At the centre of this site sat a glutamate, presented by a helix of the target and surrounded by the loops of a nanobody. The target was a HigA family addiction module antidote protein from Bifidobacterium.

The target sequence was: MSTSTTTTANGYYSTPGQILDEEFLQPLGISRYRLAKAIGVGETAIGEIVNGKRRISTAMAWRLSKALGTTAEFWSNLQNDYDLLTFDPTSLGDIRPLVTA

The starting nanobody was: DVQLVESGGGLVQPGGSLRLSCAASGFISSLLAMGWFRQAPGKEREFIGAIFLRTGATYYAVSEKGRFTISRDNSKNTLYLQMNSLRPEDTAVYYCAAVSPGRAFSESASDWSYWGQGTLVTVSS

Predicted structure:
Amino acid sequence: MSTSTTTTANGYYSTPGQILDEEFLQPLGISRYRLAKAIGVGETAIGEIVNGKRRISTAMAWRLSKALGTTAEFWSNLQNDYDLLTFDPTSLGDIRPLVTA
Amino acid sequence: DVQLVESGGGLVQPGGSLRLSCAASGFISSLLAMGWFRQAPGKEREFIGAIFLRTGATYYAVSEKGRFTISRDNSKNTLYLQMNSLRPEDTAVYYCAAVSPGRAFSESASDWSYWGQGTLVTVSS
């Protein structure tokens, strides 16, 4: 099972929330309020996800899958790939290998 | 109604590269995603990856991570699959597919609405 985020025309990665908003909510005419009510969460949570300020948790992945006709794995994989692709490993400093590659 | 036509398949040596194309026509603007599957002899169709048409975000199967790249041209009517470091195990018929927003999105071929006829890729020395 894998996912990938894309590089946009500007060379940055789409967040899972951006994909939710631009690929699902906007084309289907589903407001953040309507989604929040349908899946039993606060509208703030949806807004934070859409704006890239909140990760999609496993629970949220299941809620979104039921409302939007995806698998839960779709959302979880998007989030995992985004996290890995956007993390700057140099922020961890020098880590000496314990095993040889 | 959407029609998909793959091209670019052929014979290539191990370690080589090949770019497949998928020409799309019809009501493309209503689609959620286009993607690539492959089917080796005697096996089920296997998901390779997809591109979402509004954001350009890509989504790849774990098994294809790092060797295959999906892209679209500026017209947004042609989907590409760039395959690098090809191996004999990559020999298969490669299919272009598409899915609408109101359908389930998954790696299962049965969830995809539109299909091309396929193009054969043979990796052999």

The structures and binding outcomes here were model predictions, and experiments might show something different. Residues were numbered sequentially along each chain, without an antibody numbering scheme.

That glutamate was the target's Glu23, and around it lay the binder's Leu32 from CDR1 and Phe52, Arg54 and Thr55 from CDR2. On another helix, the target's Phe74 met the binder's Phe52, Tyr59 and Phe105. Each mutant was built on the best design so far, which we'll call the reference, and every mutation was in the binder.

Benchmarked against the starting reference, the Phe52Trp/Arg54Ala mutant ranked far lower for predicted binding. Phe52 had rested against the target's Glu23 and Phe74, while Arg54 had lain along Glu23 and Pro27. The mutant could not be placed reliably on the target. A larger ring may have crowded the site, or alanine may have offered too little surface, but the two effects could not be separated.

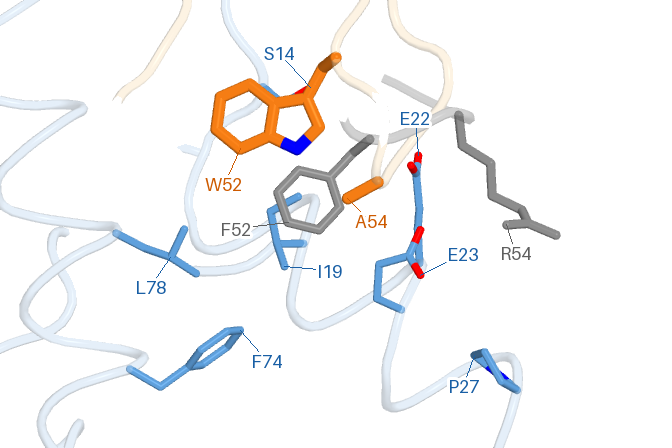
Phe52Trp/Arg54Ala, with old side chains in gray, new ones in orange, and target residues including Glu23, Pro27 and Phe74 in blue. Each close-up shows one of several predicted models, with close polar atoms joined by dashes; a bond that most other predictions lack is treated as absent in the text.

Carrying Gly56Pro/Tyr59Asn, the binder formed a far weaker predicted interaction than the reference did. In CDR2, Gly56 had only grazed the target's Glu23, whereas Tyr59 had contacted Ser2, Thr3 and Phe74 and hydrogen-bonded to Asn77. No dependable complex emerged. Proline could have strained the loop, and asparagine lacked the ring and reach of tyrosine.

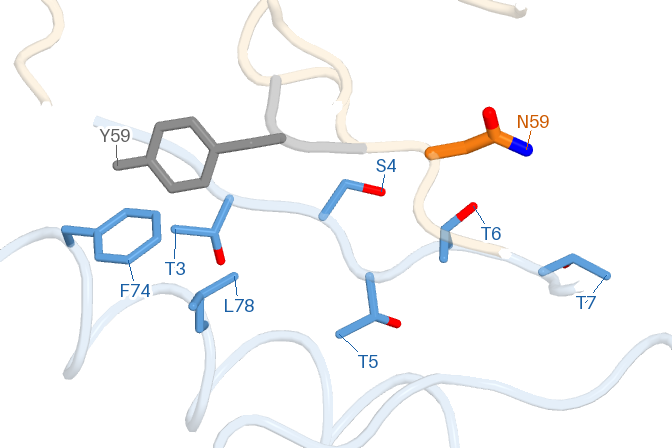
Tyr59Asn, laid onto the earlier design's pose, near the target's Thr3, Phe74 and Leu78.

Once Arg54Asn/Ser106Gln was made, the binder was expected to grip the target more loosely than the reference. Ser106, in CDR3, had no consistent partner, while Arg54 had spanned the target's Glu23 and Pro27. Shortening that long side chain was a plausible cost, although with paired mutations and an uncertain binding geometry, neither could take the blame.

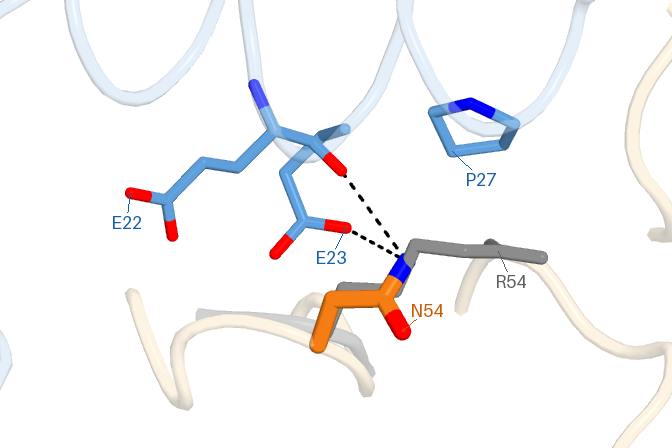
Arg54Asn beside the target's Glu22, Glu23 and Pro27.

Following Tyr59Thr, the target was predicted to be bound worse than by the reference. Here the tyrosine changed alone. The new contacts were unresolved, but a short, branched threonine probably could neither cover the target's Phe74 nor carry its hydroxyl out to Asn77.

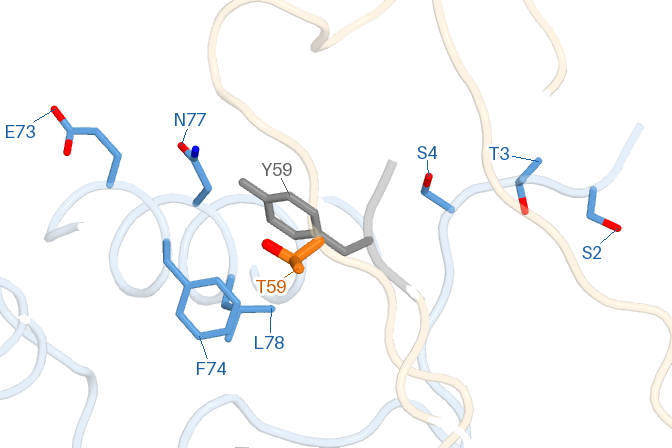
Tyr59Thr with the target's Phe74, Asn77 and Leu78.

In the Gly56His/Tyr59Ser mutant, the binder's modelled hold on the target was weaker. Its placement was again uncertain. Serine, like threonine, kept a hydroxyl but gave up the ring that had met the target's Phe74. Replacing the flexible glycine near Glu23 with histidine may also have mattered.

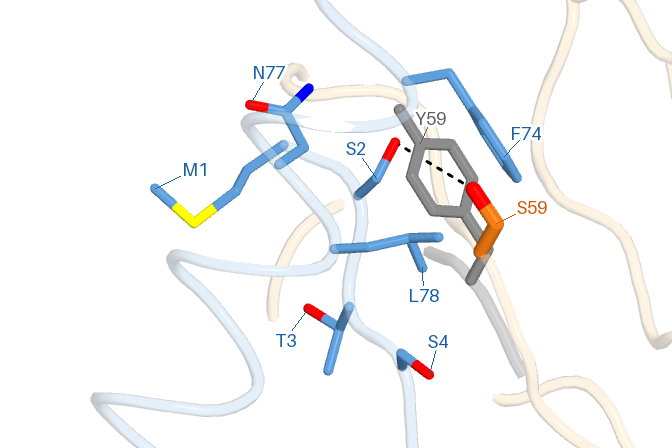
Tyr59Ser near the target's Ser2, Thr3, Phe74 and Asn77.

Predicted affinity following Phe52Leu fell far below that of the reference. This time the ring between the target's Glu23 and Phe74 was the only thing changed, and no trustworthy arrangement was found. Since leucine is also hydrophobic, the result suggested that the flat shape and size of phenylalanine mattered here.

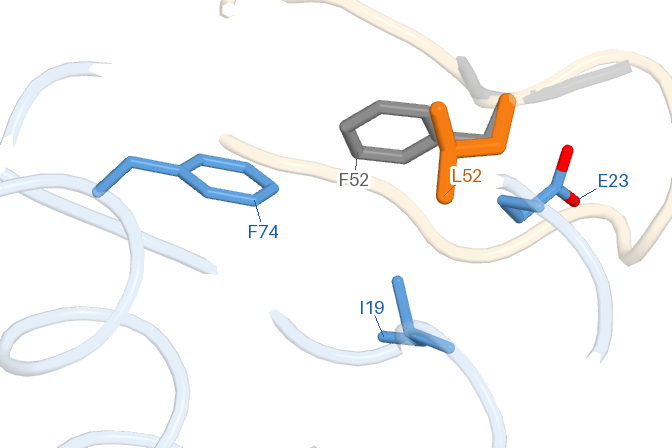
Phe52Leu, superimposed on the earlier design's pose, with the target's Ile19, Glu23 and Phe74.

Set against the reference, the Leu53Arg mutant ranked higher for computed binding. This CDR2 residue only brushed the target's Glu23, both before and after, so the contacts did not explain the gain. A positive charge near an acidic patch may have helped at a distance. Leu53Arg was carried forward in the new reference.

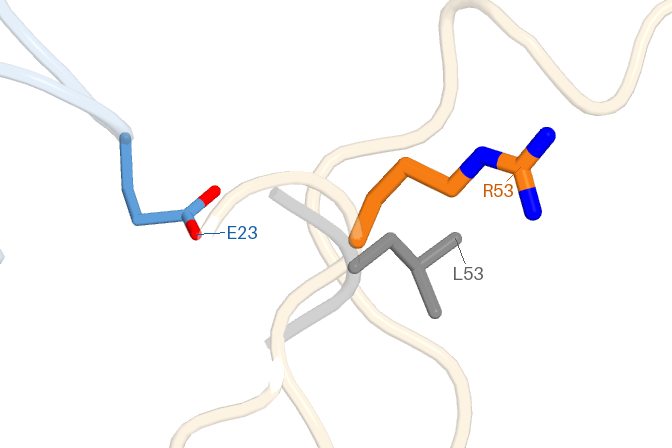
Leu53Arg beside the target's Glu23.

With Arg54Lys/Thr55Arg, the binder's modelled interaction was far weaker than that of the new reference. Thr55 had nestled against the target's Glu22 and Glu23, hydrogen-bonding to Glu23 through both backbone and side chain, and Arg54 had also bonded to it through the backbone. The mutant had no well-defined fit. Perhaps a bulky arginine disrupted this snug arrangement despite its attractive charge, though the lysine could have contributed.

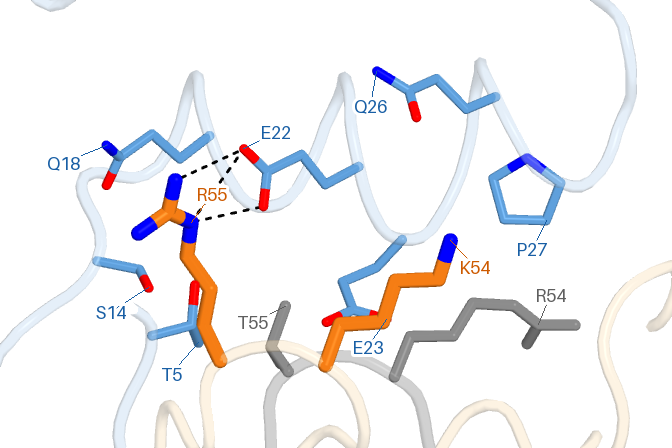
Arg54Lys/Thr55Arg with the target's Glu22, Glu23, Gln26 and Pro27.

After Pro101Phe, the binder was predicted to hold the target more loosely than the reference did. This CDR3 proline had lightly touched the target's Leu28, and the phenylalanine settled against Pro27 instead. A large ring apparently suited this hydrophobic patch less well than a compact residue.

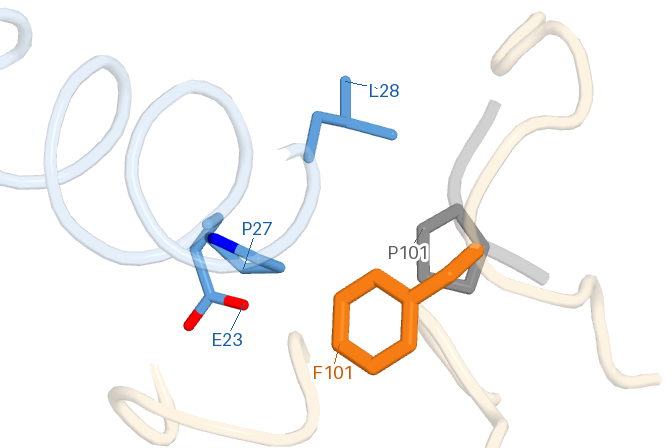
Pro101Phe near the target's Glu23, Pro27 and Leu28.

Following Tyr59His, the target was expected to be bound far worse than by the reference. There, Tyr59 had contacted the target's Thr3, Ser4, Phe74 and Leu78 and hydrogen-bonded to Asn77. With histidine, the binder could not be positioned with confidence. A smaller, more polar ring presumably could not supply the same packing and reach.

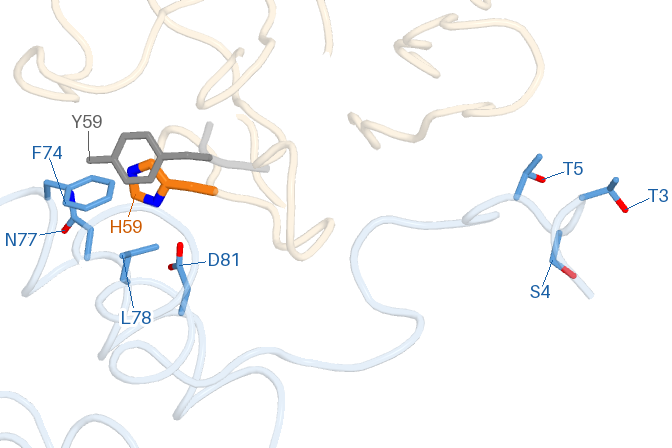
Tyr59His among the target's Thr3, Ser4, Phe74, Asn77 and Leu78.

In the Thr58Glu/Arg103Val mutant, the computed hold on the target was weaker. Thr58, in CDR2, had hydrogen-bonded to the backbone of the target's Thr5 through its own backbone and its hydroxyl, and glutamate kept no lasting contact. In CDR3, Val103 just reached the target's Gly69, where arginine had lacked a stable partner. Losing the bonds to Thr5 seemed the likelier cost, but it was not tested alone.

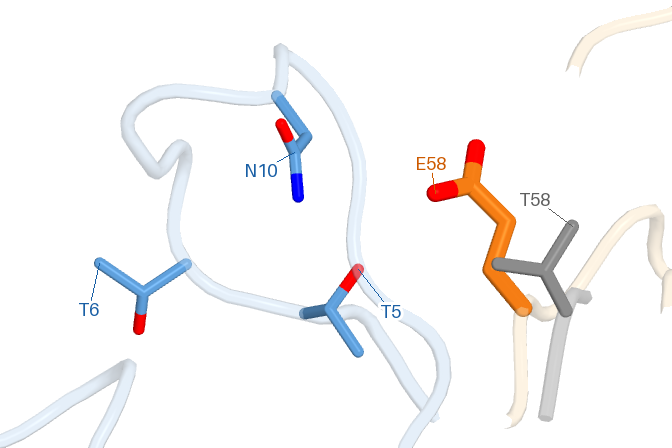
Thr58Glu with the target's Thr5, Thr6 and Asn10.

Relative to the reference, predicted affinity increased with Ser106Thr. Serine had skimmed the target's Thr71, whereas threonine packed against it, and the binder's Pro101 now packed against the target's Leu28 as well. The extra methyl group may have filled a small gap and helped seat CDR3. Ser106Thr joined Leu53Arg in the reference.

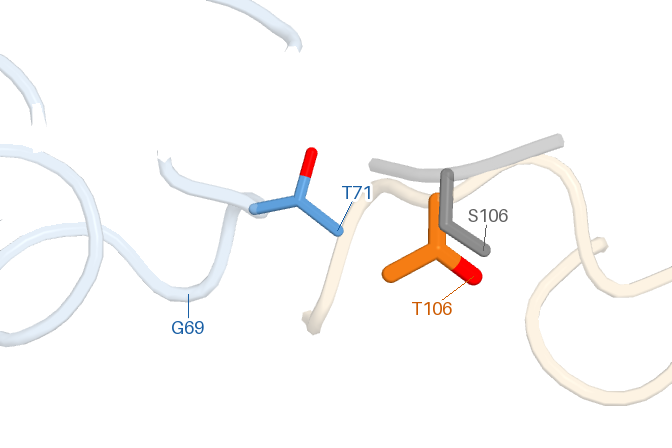
Ser106Thr beside the target's Gly69 and Thr71.

Compared with that reference, the Gly102Tyr mutant ranked lower for predicted binding. Glycine had scarcely met the target's Leu28, and tyrosine made fuller contact, so the contacts alone did not account for the loss. CDR3 may have needed the backbone freedom of glycine at this point.

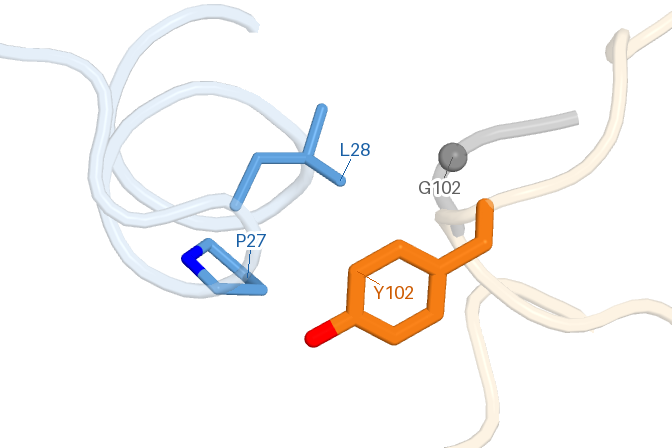
Gly102Tyr with the target's Pro27 and Leu28.

Carrying Arg54Lys, the binder formed a weaker computed interaction than the reference. In the reference, Arg54 made a salt bridge with the target's Glu23 and leaned on Pro27. Lysine kept the backbone hydrogen bond to Glu23 and added a bond to the backbone of Glu22, but lost both the salt bridge and the Pro27 contact. Because the charge was unchanged, the longer reach and broad, flat tip of arginine probably made the difference.

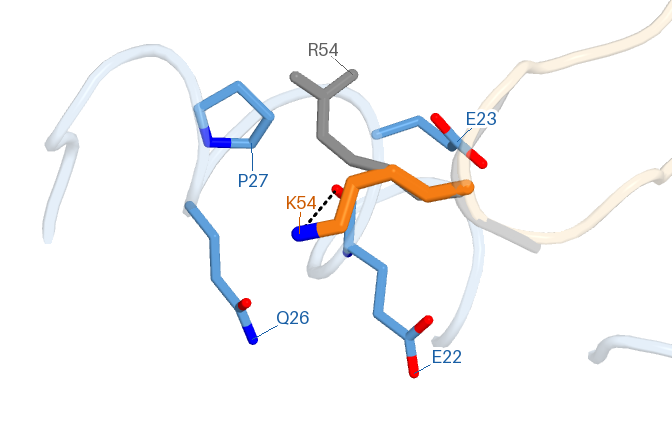
Arg54Lys near the target's Glu22, Glu23, Gln26 and Pro27.

Once Pro101Val/Arg103Ala was made, the binder was predicted to grip the target more tightly than the reference. Valine lay against the target's Pro27 and Leu28, as proline by then did, and alanine gave up arginine's faint contact with Leu68. Elsewhere, the binder's Tyr59 gained packing against the target's Asn77. The local contacts explained little, and although CDR3 may have relaxed into a better fit, neither mutation could be credited alone. Both were kept in the reference.

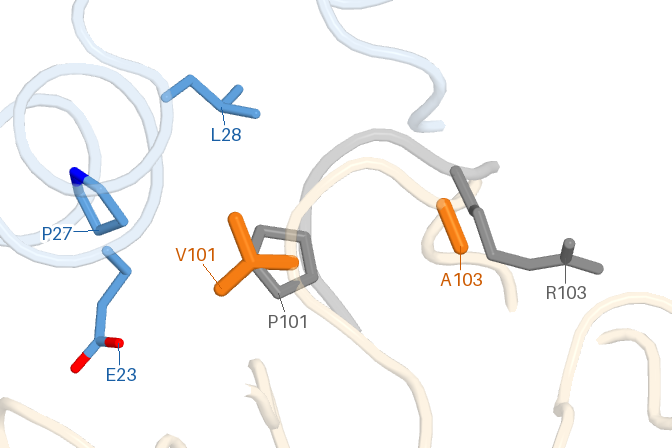
Pro101Val/Arg103Ala with the target's Glu23, Pro27 and Leu28.

In the Phe105Thr mutant, the binder's predicted hold was far weaker. The backbone hydrogen bond from this CDR3 position to the target's Gly69 survived, but the packing against Phe74 disappeared. The binder shifted, and while its Phe52 picked up the target's Ile19, its Tyr59 lost Asn77 and Leu78. The ring thus seemed to steady the interface well beyond its own contact.

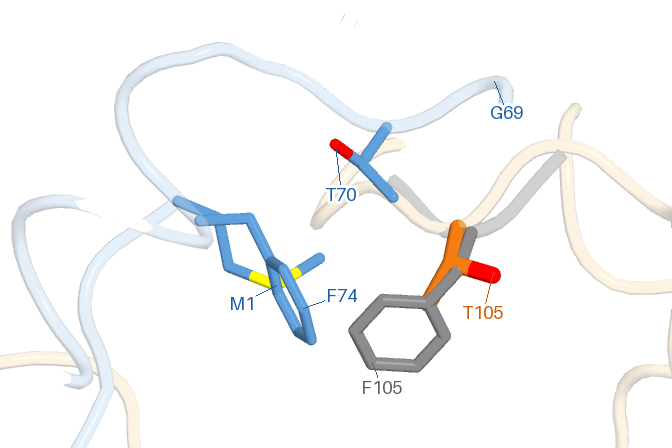
Phe105Thr near the target's Gly69, Thr70 and Phe74.

Modelled affinity following Leu32Lys decreased from that of the reference. Leucine had covered the target's Glu23 and Phe24, and lysine retained only Phe24. The binder's Arg54 traded its salt bridge with Glu23 for hydrogen bonds to the target's Gln26 and Glu22 backbone, while its Ala104 met Gly69. Lysine never paired with the nearby glutamate, so it probably brought an unsatisfied charge to a spot better suited to nonpolar packing.

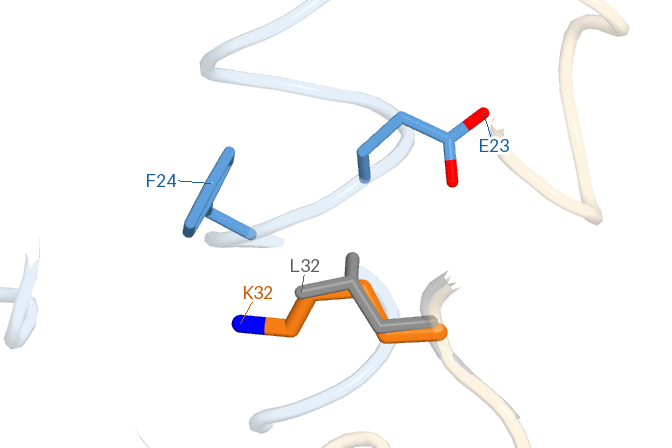
Leu32Lys beside the target's Glu23 and Phe24.

Benchmarked against the reference, the Val101Tyr mutant ranked lower for computed binding. Valine had touched both Pro27 and Leu28 of the target, and tyrosine kept only Pro27. The binder's Arg54 again exchanged its salt bridge for bonds to Glu22 and Gln26, and its Thr55 gained contact with Ile19. As with phenylalanine here, the ring appeared too large to settle against Leu28.

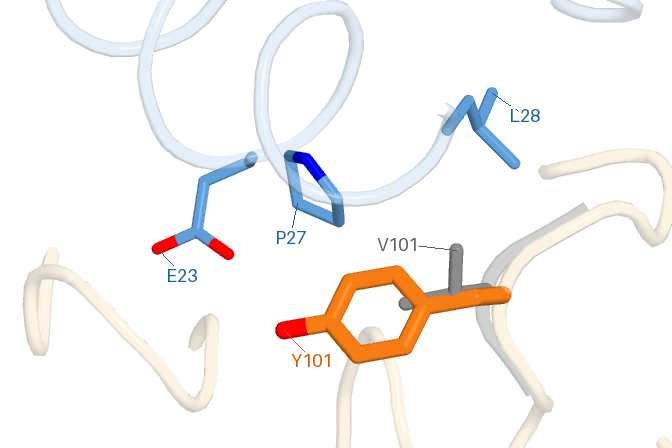
Val101Tyr with the target's Glu23, Pro27 and Leu28.

Carrying Arg53Lys/Phe105His, the binder formed a far weaker predicted interaction than the reference. Locally, little changed: Lys53 still brushed the target's Glu23, and His105 kept both the backbone bond to Gly69 and the contact with Phe74. Yet the binder's Tyr59 lost its packing and hydrogen bond with Asn77, while its Phe52 gained Ile19. The resemblance to Phe105Thr pointed toward the polar histidine, without excluding a role for the lysine.

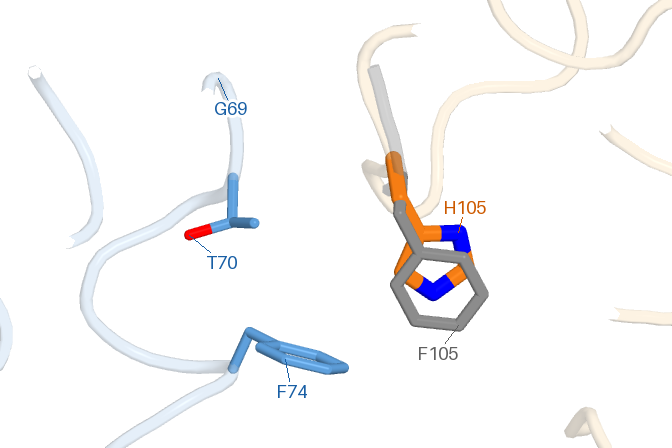
Phe105His beside the target's Gly69, Thr70 and Phe74.

The best design overall, then, carried Leu53Arg/Pro101Val/Arg103Ala/Ser106Thr. It ranked far above the start for predicted binding, and its interface was modelled with confidence.

Its sequence was: DVQLVESGGGLVQPGGSLRLSCAASGFISSLLAMGWFRQAPGKEREFIGAIFRRTGATYYAVSEKGRFTISRDNSKNTLYLQMNSLRPEDTAVYYCAAVSVGAAFTESASDWSYWGQGTLVTVSS

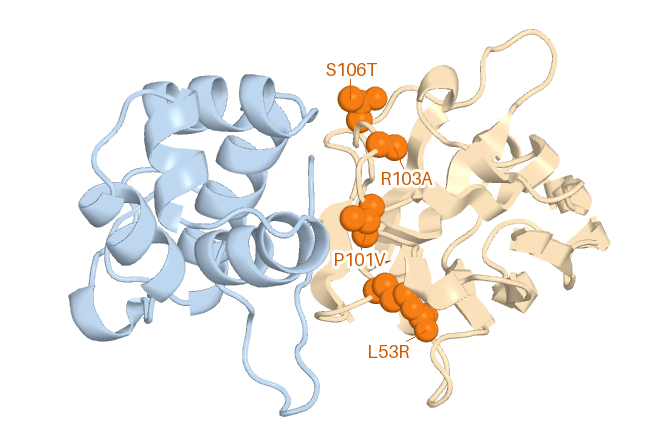
The whole final complex, with the target in pale blue, the binder in pale orange, and side chains that differ from the start as orange spheres.

So what did this target want from a binder? Around its Glu23, the predictions favored a nonpolar Leu32, a small hydrogen-bonding Thr55, and an Arg54 that could form the salt bridge while reaching the target's Pro27, with a further arginine at binder position 53. Around its Phe74, they favored the hydrophobic rings of Phe52 and Phe105, together with a Tyr59 long enough to bond to the target's Asn77.

Elsewhere in CDR3, they favored compact residues: Val101 against the target's Pro27 and Leu28, introduced together with Ala103, a flexible Gly102, and Thr106 against the target's Thr71. They argued against shrinking the interface rings or making them more polar, putting large aromatics at binder positions 101 or 102, and assuming that any positive charge near the glutamate would help.